Student: What surface of the target, an Apea-like HEPN domain-containing protein, does this minibinder cover?

Tutor: A largely helical patch and its neighbouring loops, with hydrophobic side chains set among glutamates and other polar groups. The effects we discuss are computed at the interface of predicted structures, not measured.

Student: Here are the sequences.

Target: MIIQLVQDIRKALENNLYFVALSSALTLPDICGKAAYPEESSSRRRYISWYDEEIGKYEKNPEDKENMPYLSGEVIYSLRCSLLHEGNPNMNNDSLRADLPIDHFSLVIEKAKPFDIYSDSSSISNFGDKNIREYSMNVRRICMILCNVAESYYKEYKDKFHFNYEILIGMR

Starting binder: EELSEEEEREIIRKVRKFYIEAMNNGYFDPELMKEIIDFLEKYGGNISAILEIVYRYSKFLSKFFIALLAAIQ

Backbone model:
Amino acid sequence: MIIQLVQDIRKALENNLYFVALSSALTLPDICGKAAYPEESSSRRRYISWYDEEIGKYEKNPEDKENMPYLSGEVIYSLRCSLLHEGNPNMNNDSLRADLPIDHFSLVIEKAKPFDIYSDSSSISNFGDKNIREYSMNVRRICMILCNVAESYYKEYKDKFHFNYEILIGMR
Amino acid sequence: EELSEEEEREIIRKVRKFYIEAMNNGYFDPELMKEIIDFLEKYGGNISAILEIVYRYSKFLSKFFIALLAAIQ
Repeated sequence: MIIQLVQDIRKALENNLYFVALSSALTLPDICGKAAYPEESSSRRRYISWYDEEIGKYEKNPEDKENMPYLSGEVIYSLRCSLLHEGNPNMNNDSLRADLPIDHFSLVIEKAKPFDIYSDSSSISNFGDKNIREYSMNVRRICMILCNVAESYYKEYKDKFHFNYEILIGMR
Repeated sequence: EELSEEEEREIIRKVRKFYIEAMNNGYFDPELMKEIIDFLEKYGGNISAILEIVYRYSKFLSKFFIALLAAIQ
């Protein structure tokens, strides 16, 4: 069920179906968050808590003194909501929450690379007392991270994934 | 060498961490390499056992880890 969704996302990437892959991959923290935090009533907090614990805490360099932009759970959740609400794969900065420290957010689409290693990029440009904070997210990178982390998380905590996922298995 | 269920979970969590770090900094990041070497020393350098465990959780992470180990050489 979650394994089938992960396989479908990987197949979408193999066929250069980036919007389908990204939209589907961004639902993985919804599924894993519900398994990880069943007592938390807020779907937003379940999503962000799972993503930050399993992925987001490794996205920020602990020696970062400039507070560089990174893919926090709040950024990823904002992207998920923008895509679900507007159906637009080309988010502009107005789609992000005003409290997020990113002035310009871009999606980068690349062809498949050997070893499936992809990089994001970020920058801070200083013009006097003005800081311009930019983040470019590689679509393959985040899709592969979400798939590989969610797949292994599911297998680690398989007994936390009841009913909803058994129904999906039966649809093969 | 028989590993406990807790040790197996620690192994897959470490490999997930290594994967995310490689996606941030590339395979050749010196800090990542140090973490991997320390990890291998902790488990006696039994790469076959580590890979068997990782494969049970994710074929893709197992493939990633093989590639990462090759980059250390």

How do they meet?

Tutor: The binder's first helix runs along target residues R141 to Y157 and also reaches E54, I55 and Y58. Its third and fourth helices and the loop between them add contacts. Each variant is built on the best design so far, the current lead, and compared with it.

Student: Does I66K, in the binder's fourth helix, help or hurt?

Tutor: It is predicted to help, and it joins the current lead. Neither isoleucine nor lysine makes a steady contact with the target here, so the contacts don't explain the gain.

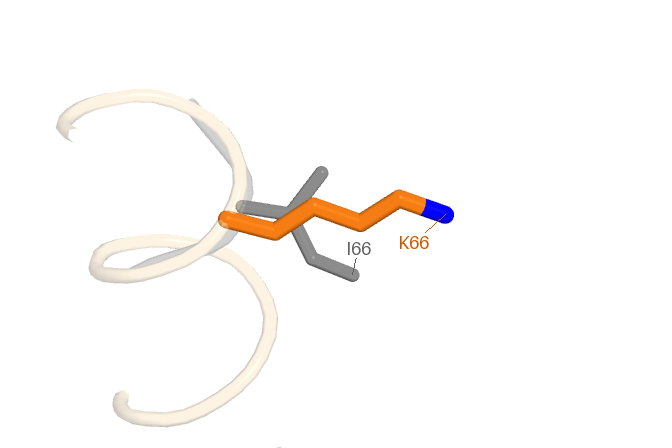
Binder edit I66K, with no target residue near enough to draw; close-ups show old side chains in gray, new ones in orange and target residues in blue. Here and below, any dashes link polar atoms that lie close in one sampled model; some don't hold up in repeat predictions, and the text doesn't count them.

Student: Is the version with K17G and Y19T, both in the first helix, a better binder?

Tutor: No, it is predicted to be far poorer, with no reliable placement on the target. Binder K17 lay against target Y58, while Y19 covered I145 and N148 and hydrogen-bonded to N148. Both replacements are shorter, and glycine tends to destabilize helices, so either could be responsible.

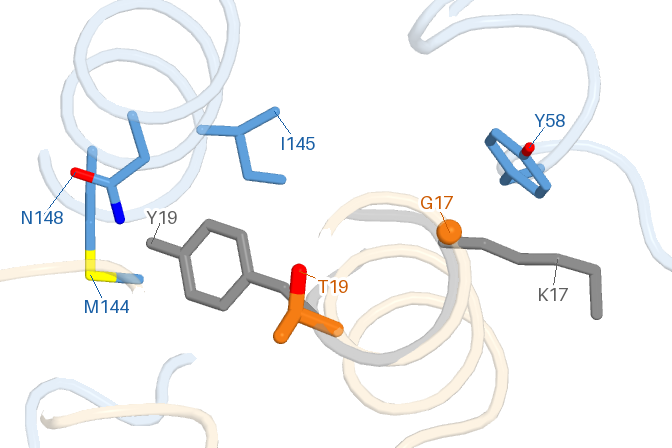
Y19T and K17G, with target Y58, M144, I145 and N148.

Student: How do I12S in the first helix and S58N in the loop compare with the current lead?

Tutor: Together they probably underperform it by a wide margin. Serine trades I12's packing on target S152 for hydrogen bonds to S152 and E156. Binder N58 bonds to the target's F115 backbone instead of E151. Binder R13 also loses its links to E156 and Y157, so the new bonds may reflect a less favorable fit.

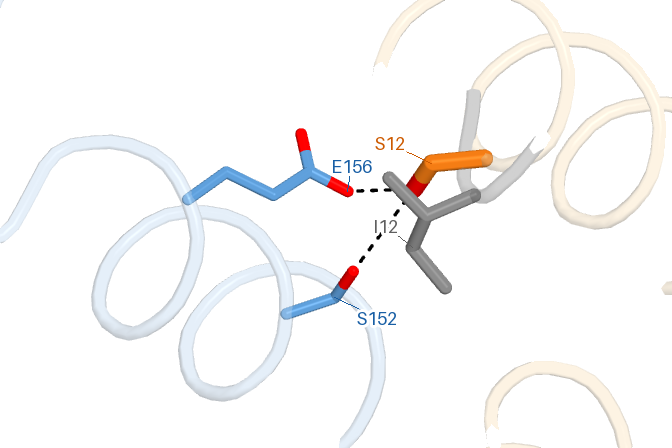
I12S beside target S152 and E156.

Student: Does Y57Q, in the third helix, help or hurt?

Tutor: It hurts badly in the prediction. The tyrosine spans target S152, K155 and E156, whereas glutamine reaches only K155, and binder I12 comes off S152 too. The broad ring appears to hold this area together.

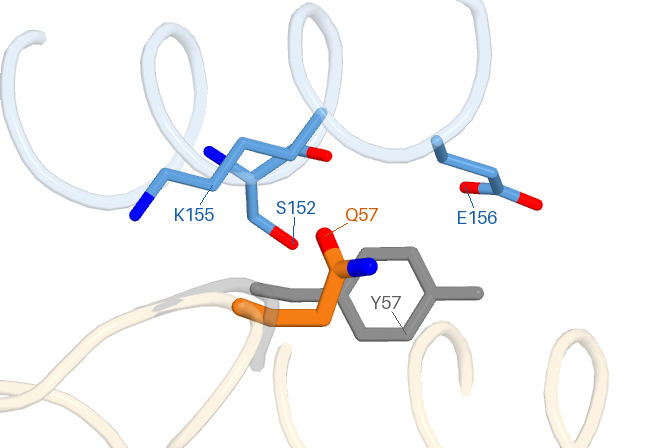
Y57Q with target S152, K155 and E156.

Student: Do K17R and the fourth-helix edit L61F make a better binder?

Tutor: No, a much poorer one is expected. Arginine still rests on target Y58, and phenylalanine extends leucine's contact with N148 to V149 and S152. But binder Y27 leaves target I117, and binder S58 loses its bond to E151. The larger side chains may displace their neighbours, though neither is tested alone here.

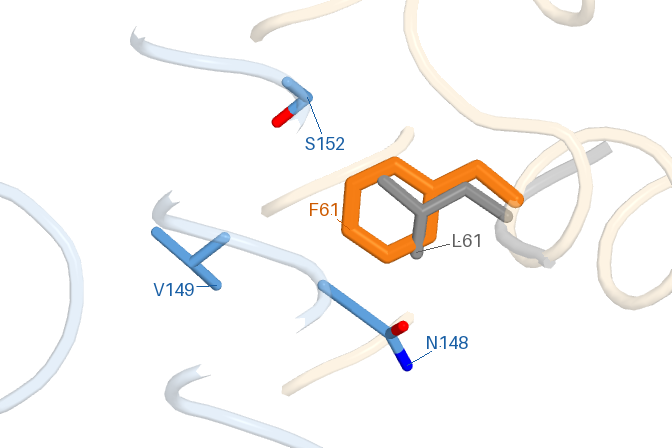
L61F near target N148, V149 and S152.

Student: How does I12L measure up?

Tutor: It probably matches the current lead, which stays as it is. Leucine leans on target E156 rather than S152, suggesting some tolerance for a hydrophobic side chain of similar size.

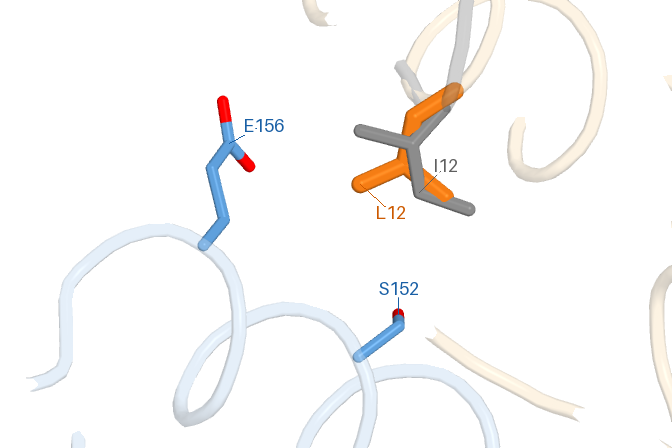
I12L with target S152 and E156.

Student: Does K17L help or hurt?

Tutor: It is predicted to hurt severely. Leucine lies against target Y58 just as lysine does, so the contacts don't account for the loss. Lysine's charge or flexibility may matter near the target's glutamates.

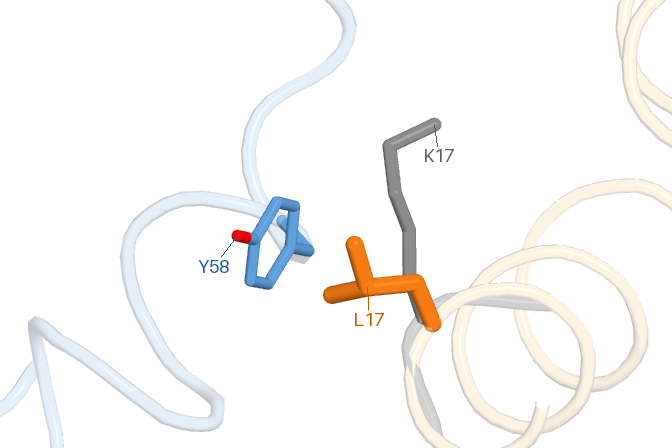
K17L next to target Y58.

Student: Is the binder better with R16N and I20R in its first helix?

Tutor: No, it is modelled as far poorer. Binder R16 forms salt bridges with target E54 and E156, packs against V149 and hydrogen-bonds to S152. Asparagine offers hydrogen bonds to N148 and S152, but no charge. Arginine at 20 meets V149 in place of I55 and Y58, and binder R9 and R13 lose contacts with E156. Lost charge pairing and a charge on a hydrophobic patch are both plausible causes.

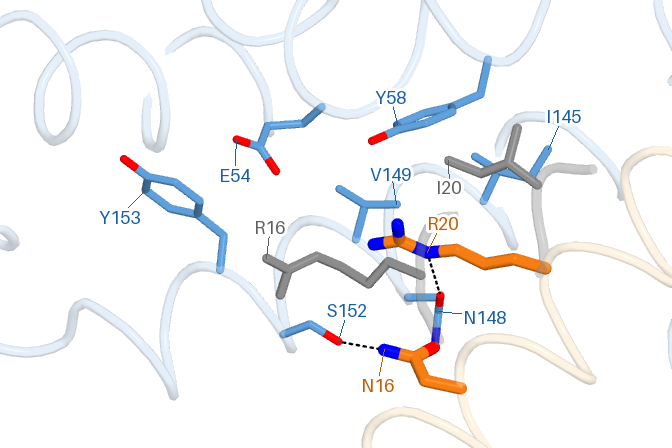
I20R and R16N among target E54, Y58, I145, N148, V149, S152 and Y153.

Student: How do you evaluate E21I, in the first helix, together with S58N?

Tutor: This variant probably outperforms the current lead, and both edits carry forward. Binder N58 keeps the hydrogen bond to target E151 and adds packing against N148, while binder R56 gains a backbone bond to K155. E21 only grazed target Y58 and I21 has no steady contact, though removing an acid near an acidic surface could help. The credit can't be divided, but S58N's earlier showing alongside I12S evidently doesn't rule it out.

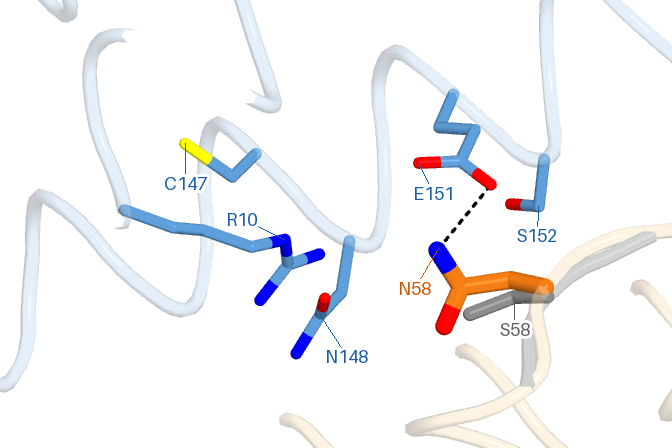
S58N with target R10, C147, N148, E151 and S152.

Student: Does Y57I help or hurt?

Tutor: The prediction is that it hurts a great deal. Isoleucine keeps target S152 and K155, even bonding to K155 through the backbone, but misses E156. Binder I12 again leaves S152, and R56 loses its backbone bond. Hydrophobicity alone seems unable to replace the ring's reach.

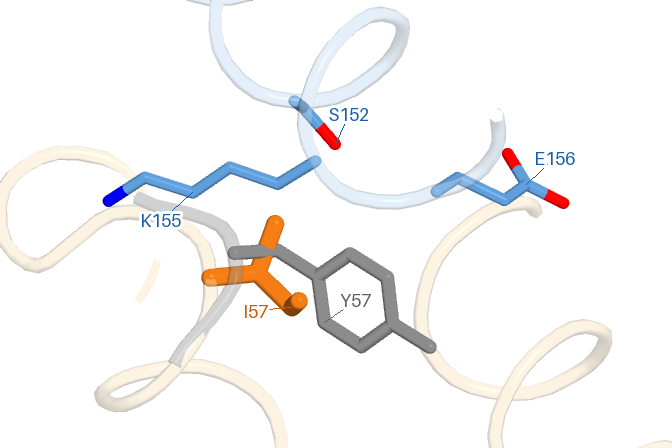
Y57I beside target S152, K155 and E156.

Student: Is the version with first-helix edits R9K and I20V a better binder?

Tutor: No, they are predicted to be on par, so neither edit is kept. Lysine loses the salt bridge to target E156 but retains the packing and the bond to its backbone. Valine holds I55 and Y58 while giving up V149, which I20 touches in the current lead. These conservative changes seem to preserve enough.

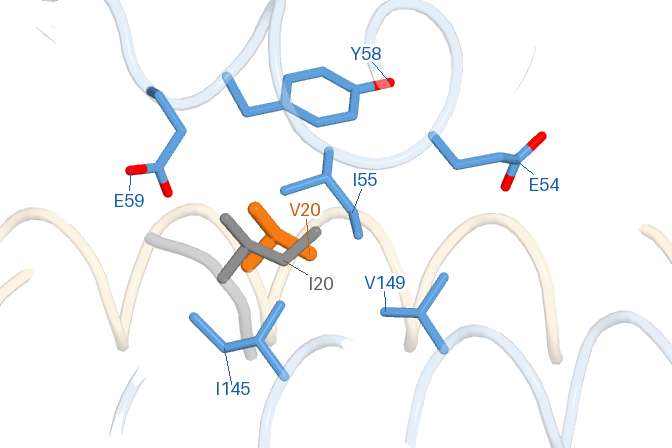
I20V with target E54, I55, Y58, E59, I145 and V149.

Student: How does R16N fare with R56K, in the third helix?

Tutor: The pair probably falls far short of the current lead. Asparagine only brushes target N148, V149 and S152, and the salt bridges to E54 and E156 vanish. Lysine at 56 scarcely reaches K155, and binder N58 lets go of E151. Both R16N variants do badly, which points toward the arginine without isolating it.

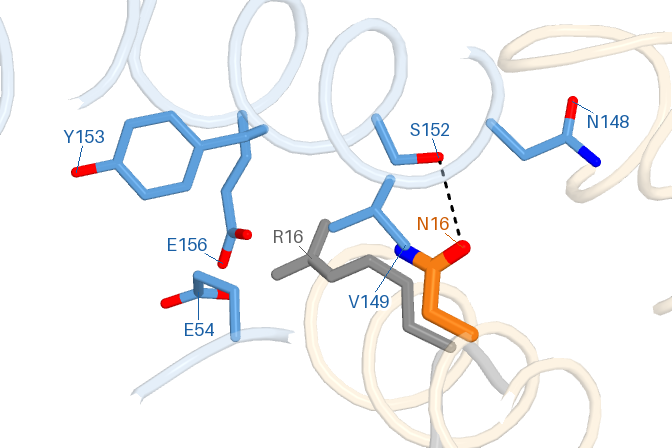
R16N amid target E54, N148, V149, S152, Y153 and E156.

Student: Do R16E and L61S help or hurt?

Tutor: They are predicted to hurt greatly, and no dependable binding arrangement emerges. In the old position, glutamate would face target E54 and E156 and likely be repelled, while serine would offer less than leucine to pack against N148.

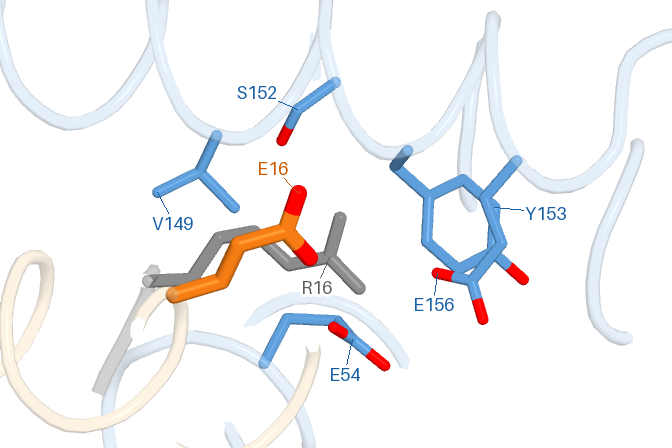
R16E laid onto the earlier design's pose, with target E54, V149, S152, Y153 and E156.

Student: Is the binder better with R56Y and Y57L?

Tutor: No, it is expected to be much poorer, and its position on the target is uncertain. Binder R56 bonded to target K155 through the backbone, which tyrosine could in principle also do. Losing the ring at 57 is the likelier cause, given the glutamine and isoleucine results.

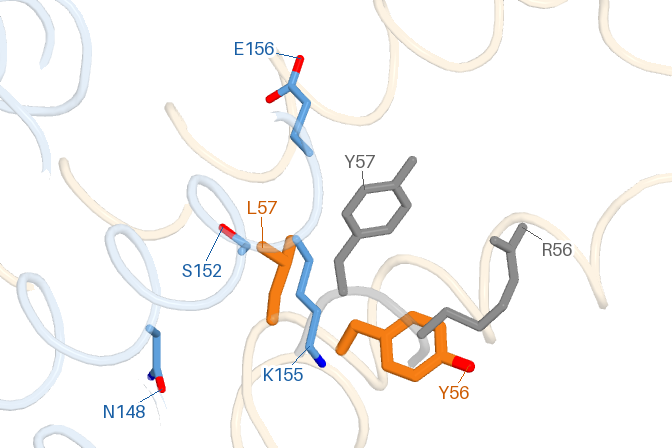
Y57L and R56Y overlaid on the earlier design's pose, with target N148, S152, K155 and E156.

Student: What is your assessment of R9Y with Y19W?

Tutor: It probably underperforms the current lead heavily, with no trustworthy complex to inspect. Tyrosine cannot form R9's salt bridge to target E156, though the R9K variant managed without one. Tryptophan may be too bulky for Y19's place on I145 and N148, and it lacks the hydroxyl.

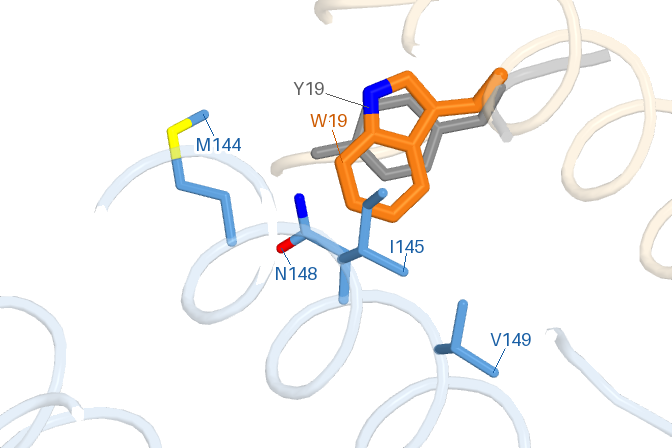
Y19W placed on the earlier design's pose, with target M144, I145, N148 and V149.

Student: Do R13K and K17W, in the first helix, help or hurt?

Tutor: They hurt sharply in the model, which cannot settle on a placement. Binder R13 pairs with target E156 and hydrogen-bonds to Y157, and lysine's smaller tip may not serve both. Tryptophan brings bulk and no charge beside target Y58. Either could explain it.

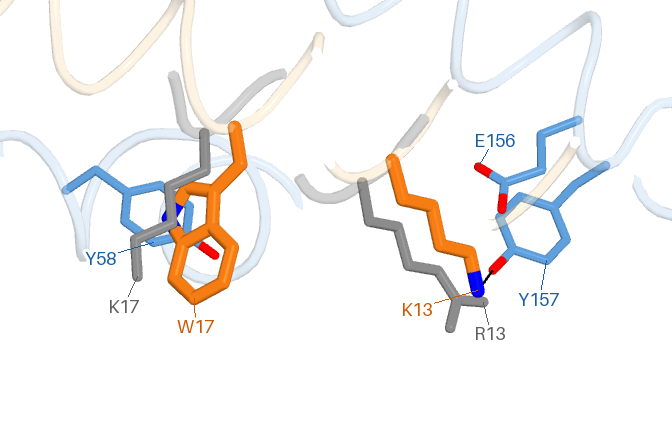
R13K and K17W with target Y58, E156 and Y157.

Student: Do R13N and I20W give a better binder?

Tutor: No, a far poorer one is predicted, again without a convincing fit. Asparagine cannot make a salt bridge to target E156, and tryptophan may crowd the space that isoleucine fills among I55, Y58 and V149.

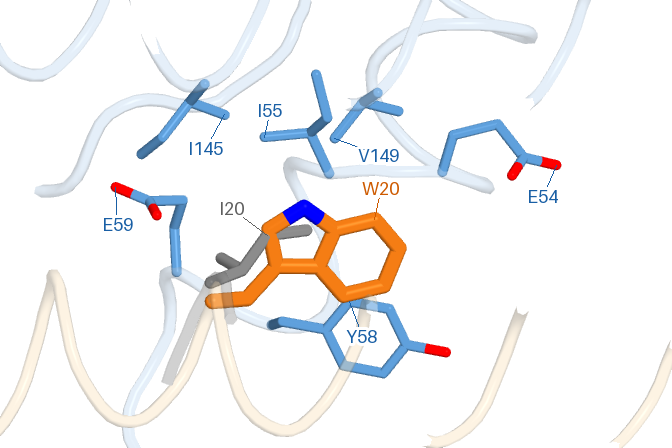
I20W superimposed on the earlier design's pose, with target E54, I55, Y58, E59, I145 and V149.

Student: How do R9H and N25K, both in the first helix, compare with the current lead?

Tutor: They probably outperform it, and both are kept. Histidine rests on target E156 without arginine's salt bridge or hydrogen bond. Lysine just grazes S119, where N25 had no steady contact. Elsewhere, binder M23 regains packing against target R141, and A67 against F115. A subtle shift in fit may be responsible, but neither edit can be credited alone.

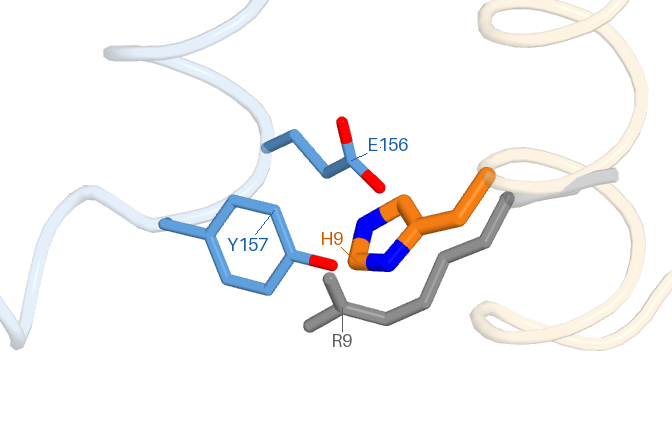
R9H near target E156 and Y157.

Student: Which design comes out best overall?

Tutor: That one, carrying R9H, E21I, N25K, S58N and I66K. It is predicted to bind far better than the start, with a confidently modelled interface.

Final binder: EELSEEEEHEIIRKVRKFYIIAMNKGYFDPELMKEIIDFLEKYGGNISAILEIVYRYNKFLSKFFKALLAAIQ

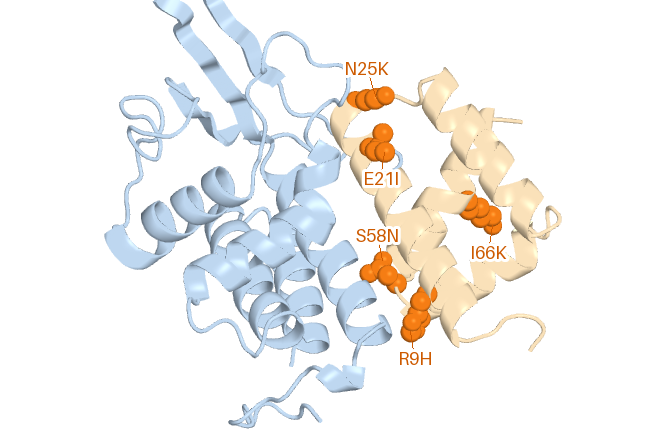
The whole final complex, with the target pale blue, the binder pale orange and side chains that differ from the start as orange spheres.

Student: So what does this target want from a binder?

Tutor: The predictions favor arginines at binder positions 13 and 16, facing the acidic patch of target E54 and E156, although the evidence comes from paired edits. Single edits support tyrosine at 57, spanning S152, K155 and E156, and lysine at 17, against target Y58.

They also favor modest hydrophobic side chains: isoleucine or leucine at 12, and isoleucine or valine at 20, on target I55 and Y58. Binder Y19 and L61 are best left against N148, with N58 bonding to E151. Binder M23 covers I117, R141 and I145, though no variant tests it. Position 9 can do without its salt bridge, and the gains come from edits at or beyond the interface's edge.

The predictions argue against removing or reversing the charge at 16, losing the ring at 57, replacing the lysine at 17, or putting bulkier side chains at 19, 20 and 61.